Client: The target is the bacterial transcription elongation factor GreA.

Target sequence: MDNHNDKIQFTPSGLEELKTELTELKDLKLPSAIERVARARDFGDLSENAEYHAAKEELSFIEGRLEELEDIIAKAQVVGSPSHGSIDIGCKVTIDLNGSEHTYEIVGDWEADPLKKKISHTSPLGQALLGKKKGESVEFEAPAGKVVYKIKKIH

Starting minibinder sequence: NAAERLARRMERIARDAYRAGRRAAVEEGDSRAVEFYLRILTRLVELFERETYRAVRRGDHDFARAYRELYYLARKFLRDVANNYFPPQ

Co-folded model of the target and the binder:
């Protein structure tokens, strides 16, 4: 079926959010879209034809989203071992950059949202932080020049 | 037709935001610019999802298909820019 190279890393909470979205699509949105297609078949002139095609587009959109989520969940691998005191997926980490502190959660690619302080473990920043411990400094060559991050706290 | 012209215009907007956001991340190292373009791309994803449903409600399948394709494109752009984020310097 799928091999190990196809696995998608998730925090436990991130996978649960994805499963919640799948449940909403399956239990609420899909039945509603199916009913809309059925109503559009019931009859009308030009309006019925246009509504039928629009209803089928909605169903296709929901079915496509369902297939996407089912594929992702089938490839999902929950990871993380925060009990070791080093940064791993699922850790919340405070770093210091030139006197400014930033707190990030290390997450999987699907979960990444830097505006919510969630960075992917595969991103350059995530890769630089993985495996590091409190007190370590990490030197990183950024496009604007060299930067040094200090690990202040692992939550 | 009107849906195709709108789709090309909106795709250009999304691609421009994507290219600027990616350049800010990968070439310039301007984290605040990256955050700005992440906000734009997020708003585009939300807009395209909403407009897909609006077109579906109107029975306008050409616009529904156009906005659905734009939705997936903007999501791809958003994820790629987000994957290159790093803190402000």
């Amino acid at each position: 079926m799928d091999n190990h190279n196809d696995k998608i890393q998730f925090t436990p909470s991130g996978l649960e959010e994805l499963k919640t979205e799948l449940t909403e699509l399956k239990d609420l949105k899909l039945p509603s879209a199916i009913e809309r297609v059925a109503r559009a078949r019931d009859f009308g002139d030009l309006s019925e034809n246009a509504e039928y095609h629009a209803a089928k587009e909605e169903l296709s959109f929901i079915e496509g989203r369902l297939e996407e989520l089912e594929d992702i969940i089938a490839k999902a691998q929950v990871v993380g071992s925060p009990s070791h005191g080093s940064i791993d997926i699922g850790c919340k980490v405070t770093i210091d950059l030139n006197g400014s502190e930033h707190t990030y959660e290390i997450v999987g690619d699907w979960e990444a949202d830097p505006l919510k302080k969630k960075i992917s473990h595969t991103s350059p920043l995530g890769q630089a932080l993985l495996g590091k411990k409190k007190g370590e400094s990490v030197e990183f060559e950024a496009p604007a020049g060299k930067v040094v991050y200090k690990i202040k706290k692992i939550h | 037709n009107a849906a195709e012209r709108l789709a090309r215009r909106m795709e250009r907007i999304a691609r421009d935001a994507y290219r600027a956001g990616r350049r800010a991340a990968v070439e310039e190292g301007d984290s605040r610019a990256v955050e700005f373009y992440l906000r734009i791309l997020t708003r585009l994803v939300e807009l395209f999802e909403r407009e897909t449903y609006r077109a579906v409600r109107r029975g306008d399948h050409d616009f529904a298909r156009a906005y659905r394709e734009l939705y997936y494109l903007a999501r791809k752009f958003l994820r790629d820019v987000a994957n290159n984020y790093f803190p402000p310097q």

Consultant: The structures and binding changes described here are computational predictions, not experimental observations.

Client: What happens with methionine in place of the binder's Tyr85?

Consultant: It ranks far worse than the starting design, which remains the parent, the design each new mutation is made on. In the binder's C-terminal loop, the tyrosine rests against the target's Tyr104 and Pro114 and hydrogen-bonds to Tyr104. With methionine, the binder cannot be placed reliably, so there are no new contacts to compare. A flexible chain may be a poor substitute for a broad, flat ring here.

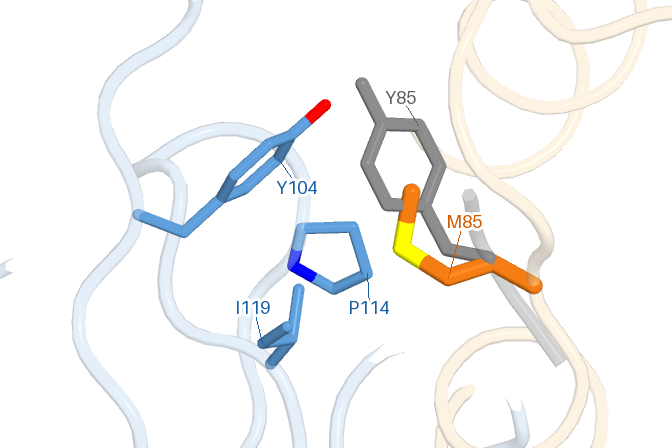
Methionine (orange) in place of Tyr85 (gray), with the target's Tyr104, Pro114 and Ile119 in blue. Dashes in these pictures mark polar contacts in a single prediction; the text goes by what most predictions agree on, which may be fewer bonds.

Client: And leucine in place of Arg39, on the binder's second helix?

Consultant: That is predicted to be neutral and is not kept. Both side chains lie against the target's Leu115, suggesting that this contact uses the arginine's hydrocarbon stem and has little need of its charge.

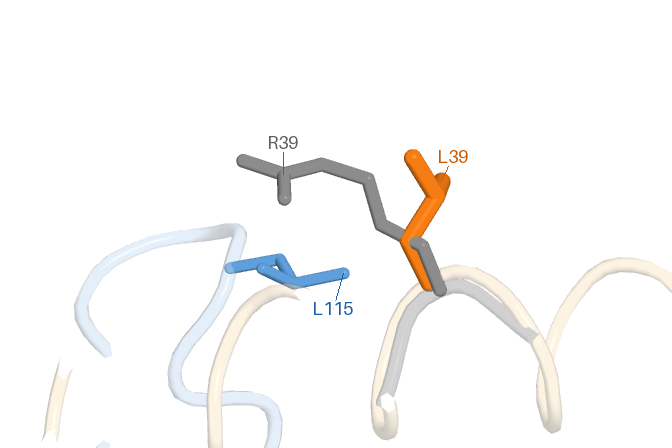
Leucine in place of Arg39, beside the target's Leu115.

Client: What about asparagine in place of Ala82, on the third helix?

Consultant: It is a poorer predicted binder, so alanine stays. The alanine sits against the target's Pro114, whereas the mutant has no dependable bound arrangement. A larger, polar group plausibly fits badly where a methyl meets a proline ring.

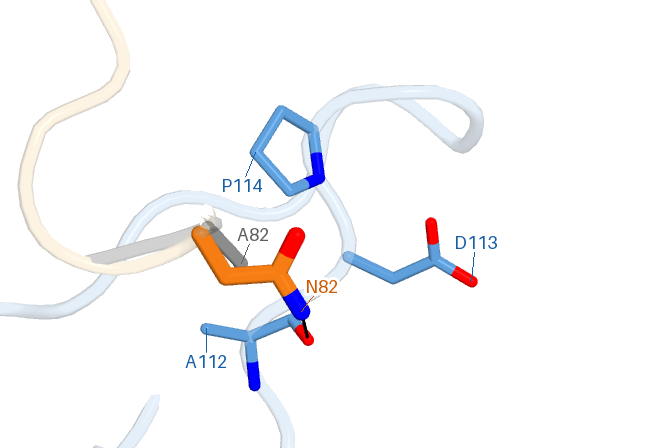
Asparagine in place of Ala82, with the target's Ala112, Asp113 and Pro114.

Client: How does leucine in place of Pro87, in the terminal loop, fare?

Consultant: It scores below the parent and is dropped. The proline nestles among the target's His102, Tyr104, Leu125 and Tyr149, while the leucine complex is too uncertain to describe. Since leucine is also nonpolar, proline's compact shape or its restraint on the backbone probably matters.

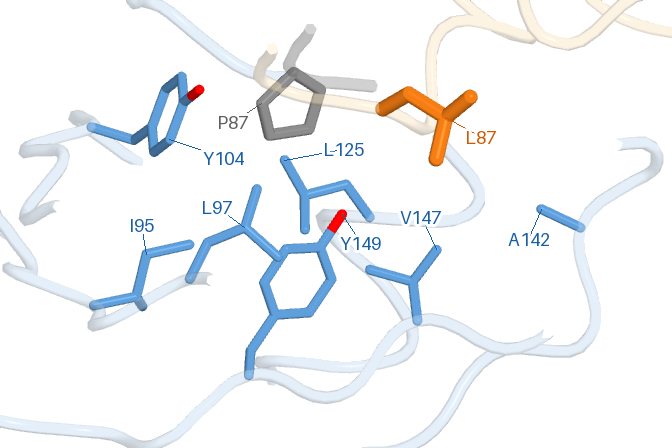
Leucine in place of Pro87, with target residues including Tyr104, Leu125 and Tyr149.

Client: Aspartate in place of Val56, on the second helix?

Consultant: It ranks about level with the parent, which keeps its valine. Valine touches the target's Glu58 and makes a backbone hydrogen bond to its Arg36. Aspartate only grazes those residues and the target's Ala54, so the original contacts seem to contribute little.

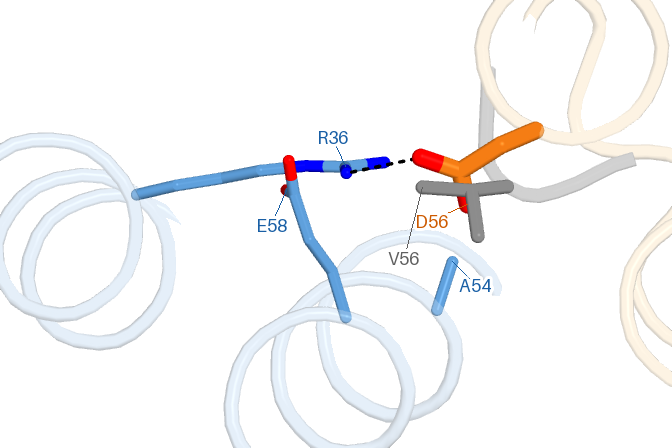
Aspartate in place of Val56, near the target's Arg36, Ala54 and Glu58.

Client: What does lysine in place of Arg68 do on the third helix?

Consultant: It ranks higher and becomes the parent. Arginine leans on the target's Phe61; lysine keeps that contact and adds a salt bridge to the target's Glu57. The charge is unchanged, so the advantage is probably geometric: lysine can bring its amino group to the carboxylate while its stem stays by the ring.

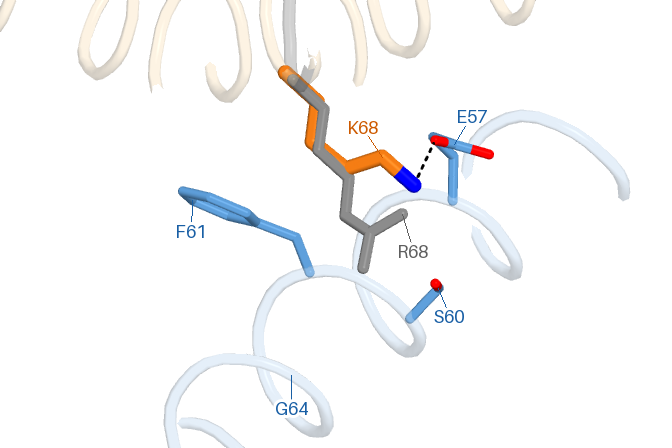
Lysine in place of Arg68, with the target's Glu57, Ser60, Phe61 and Gly64.

Client: And phenylalanine in place of Tyr72, one turn along?

Consultant: It scores about the same as the parent and is not carried forward. Tyrosine contacts the target's Phe61, and phenylalanine extends this to its Gly64 and Arg65. Elsewhere, the binder's His61 gains contact with the target's Ala54, but the binder's Tyr85 loses its hydrogen bond to the target's Tyr104 and its contact with Ile119. The gains and losses may cancel.

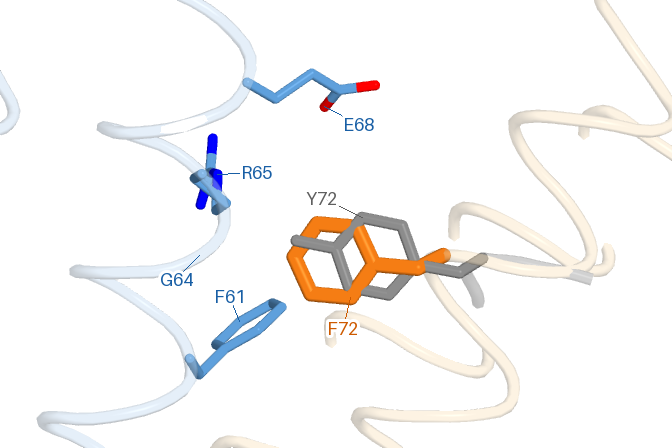
Phenylalanine in place of Tyr72, with the target's Phe61, Gly64, Arg65 and Glu68.

Client: What comes of asparagine in place of Tyr85?

Consultant: It is a far poorer predicted binder, and tyrosine stays. In the parent, this loop residue lies against the target's Tyr104, Pro114 and Ile119 and hydrogen-bonds to Tyr104. Asparagine yields no trustworthy placement. Neither a small hydrogen-bonding group nor nonpolar methionine replaces tyrosine, which points to the size and shape of its ring.

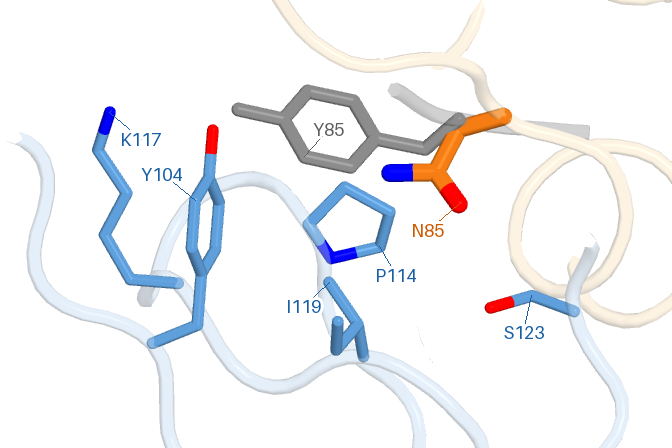
Asparagine in place of Tyr85, with target residues including Tyr104, Pro114 and Ile119.

Client: And proline in place of its loop neighbor, Phe86?

Consultant: That ranks far better and becomes the parent, with Lys68 retained. Phenylalanine rests on the target's Phe140, whereas proline only brushes its Pro124 and Leu125, so direct contact hardly explains the gain.

The neighbors shift, however. The binder's Tyr85 now lies against the target's Leu125, and their backbones share a hydrogen bond, while the binder's Asn83 settles against the target's Asp109. In exchange, Tyr85 gives up its contact and hydrogen bond with the target's Tyr104, and the binder's Pro87 leaves the target's His102. Proline restricts backbone rotation and may hold the loop in a shape that suits this surface. The bond to Tyr104 appears dispensable.

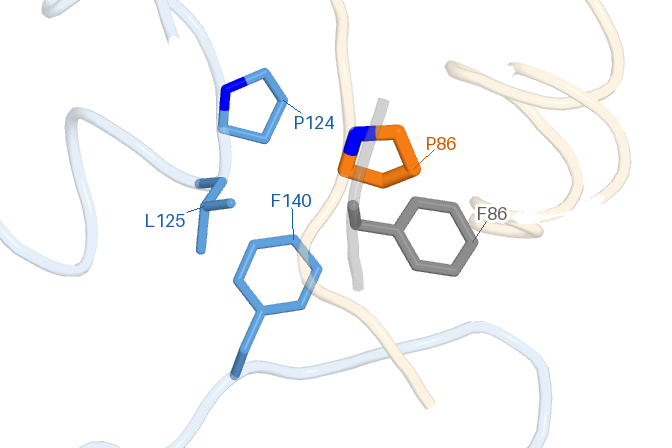
Proline in place of Phe86, with the target's Pro124, Leu125 and Phe140.

Client: What about glutamate in place of Asp60, in the loop between the second and third helices?

Consultant: The ranking hardly moves, and the parent stands. Either acid only skims the target's Ala54, so the extra length finds no new partner.

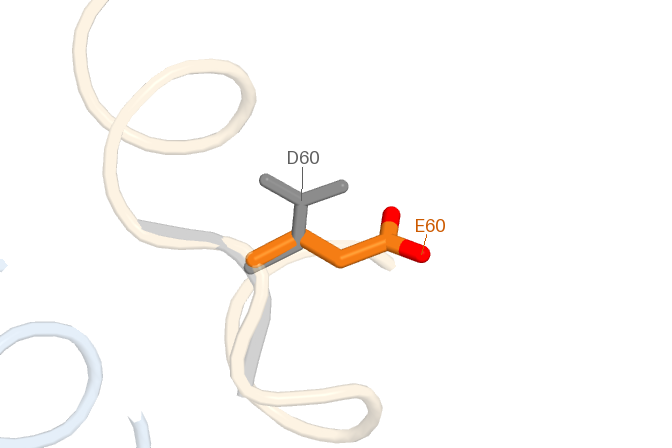
Glutamate in place of Asp60, with no target residue close enough to be drawn.

Client: How about lysine in place of Pro88, in the terminal loop?

Consultant: It is predicted to be deleterious and is set aside. Proline fits against the target's Leu97, His102 and Leu125. Lysine keeps Leu97 and His102 and adds a backbone hydrogen bond to the target's Tyr149, but loses Leu125. That bond apparently cannot make up for lost nonpolar contact and, perhaps, a looser loop.

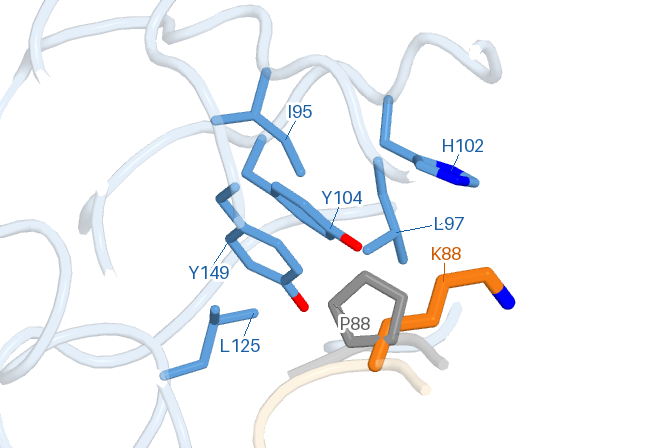
Lysine in place of Pro88, with target residues including Leu97, His102, Leu125 and Tyr149.

Client: Serine in place of His61, early in the third helix?

Consultant: It ranks alongside the parent, so histidine stays. Histidine meets the target's His53 and Ala54, and serine its His53 and Glu57, while the binder's Pro88 picks up the target's Tyr104. The imidazole ring does not seem essential.

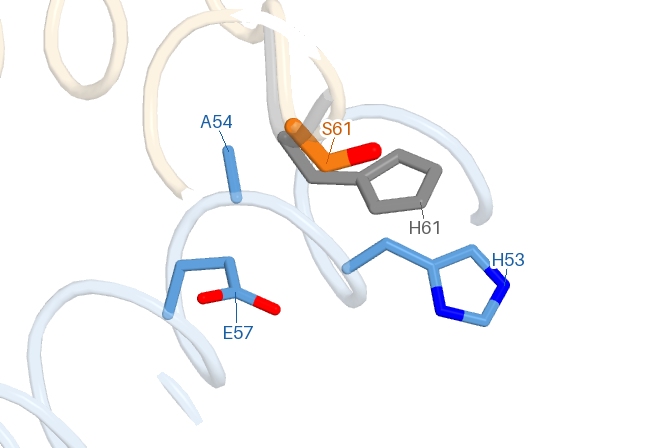
Serine in place of His61, with the target's His53, Ala54 and Glu57.

Client: What does lysine in place of Glu27 do on the first helix?

Consultant: This mutation is predicted to be neutral and is not adopted. Both residues sit at the fringe of the target's Pro143, probably too peripheral for the charge reversal to matter. The binder's Pro87 gains contact with the target's Tyr149, without evident benefit.

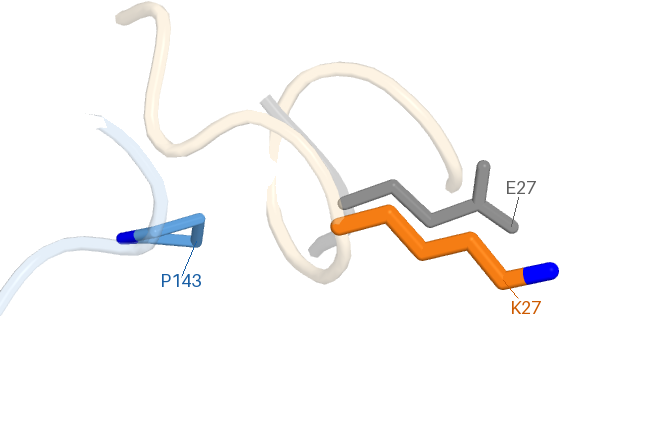
Lysine in place of Glu27, near the target's Pro143.

Client: And lysine in place of Arg39?

Consultant: It scores level with the parent, which is unchanged. Lysine lies against the target's Leu115, as arginine and leucine do. Each presumably offers enough hydrocarbon for this spot on the second helix.

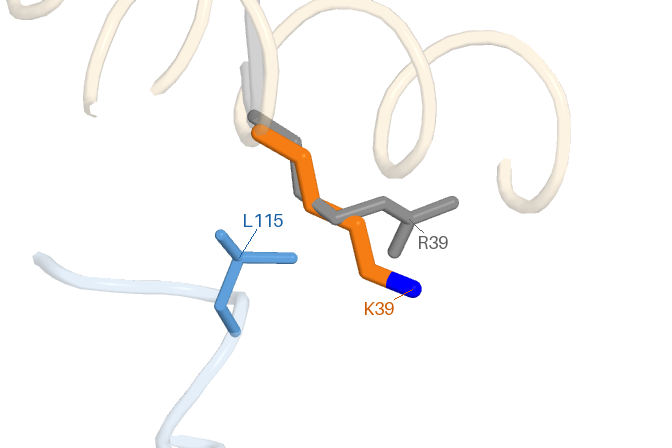
Lysine in place of Arg39, beside the target's Leu115.

Client: What about valine in place of Glu35, a turn earlier?

Consultant: It ranks about the same, and glutamate is retained. Glutamate rests against the target's Leu115, which the shorter valine scarcely reaches. Greater hydrophobicity probably offers little without the length to use it.

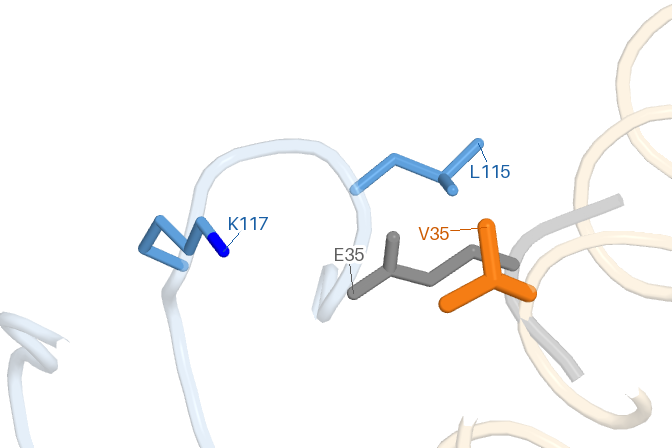
Valine in place of Glu35, with the target's Leu115 and Lys117.

Client: How does phenylalanine in place of Arg75, on the third helix, come out?

Consultant: It is neither a better nor a poorer predicted binder, so arginine stays. Arginine forms a salt bridge with the target's Glu68 but sits near the like charge of the target's Arg65. Phenylalanine removes both interactions and meets the target's Trp110. The binder's Glu49 also gains contact with the target's Phe61, and the binder's Tyr72 hydrogen-bonds to that residue's backbone. It looks like an even trade.

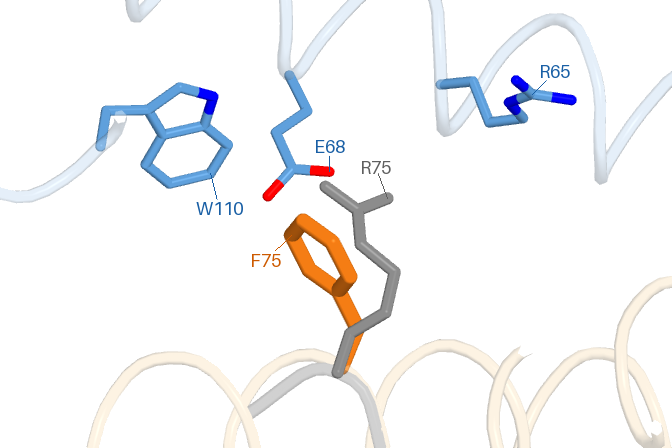
Phenylalanine in place of Arg75, with the target's Arg65, Glu68 and Trp110.

Client: And phenylalanine in place of Tyr72, on the current parent?

Consultant: In this round it scores above the parent and is kept. On the third helix, tyrosine touches the target's Phe61 and hydrogen-bonds to the backbone of the target's Arg65. Phenylalanine loses that bond but lies across the target's Phe61, Gly64 and Arg65, and the binder's Tyr53 gains a hydrogen bond to that arginine. Without its hydroxyl, the ring may sit more snugly over the space that glycine leaves.

The same mutation is neutral in the earlier round, where the parent lacks Pro86 and the binder's Tyr85 loses contacts. No such loss appears here, so the reshaped loop may let the local gain count.

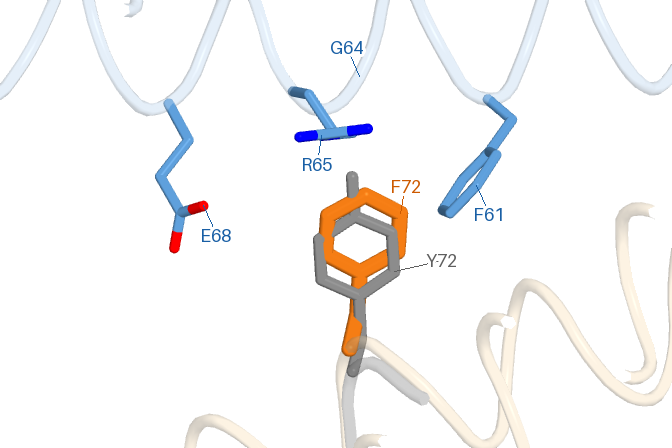
Phenylalanine in place of Tyr72, beside the target's Phe61, Gly64, Arg65 and Glu68.

Client: Which design ranks best overall?

Consultant: The one combining Lys68, Phe72 and Pro86. It is a far better predicted binder than the start, and its interface is modelled with confidence.

Its sequence is: NAAERLARRMERIARDAYRAGRRAAVEEGDSRAVEFYLRILTRLVELFERETYRAVRRGDHDFARAYKELYFLARKFLRDVANNYPPPQ

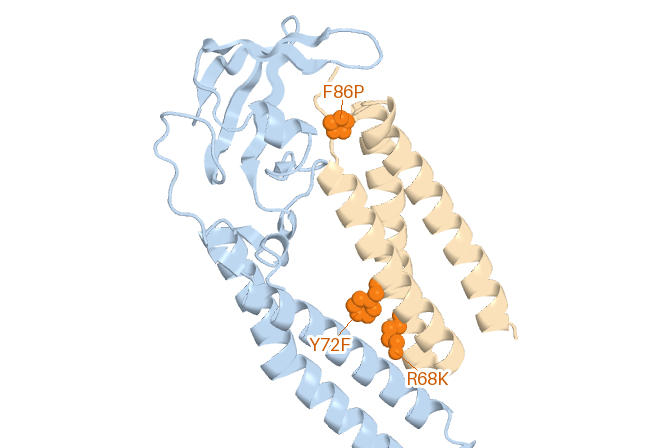
The whole final complex, with the target pale blue, the binder pale orange and the side chains that differ from the start as orange spheres.

Client: So what does this target want from a binder?

Consultant: The predictions favor a close fit at two patches. Around the target's Pro114, Leu125 and Tyr149, they favor a proline-rich loop with an aromatic anchor. The binder's Tyr85 covers the target's Pro114, Ile119 and Leu125 and bonds to the Leu125 backbone. Pro86 probably sets the loop's shape, Pro87 and Pro88 fill the largely nonpolar surface alongside, and little Ala82 suits the approach to the target's Pro114.

On the target helix bearing Phe61, they favor lysine at binder position 68, pairing with the target's Glu57, and, with Pro86 present, phenylalanine at 72, lying over the target's Gly64.

Binder positions 27, 35, 39, 56, 60, 61 and 75 tolerate the mutations tried, without predicted gain. What the predictions advise against is giving up the ring at 85, putting a larger polar residue at 82, or exchanging the prolines at 87 and 88 for longer, flexible side chains.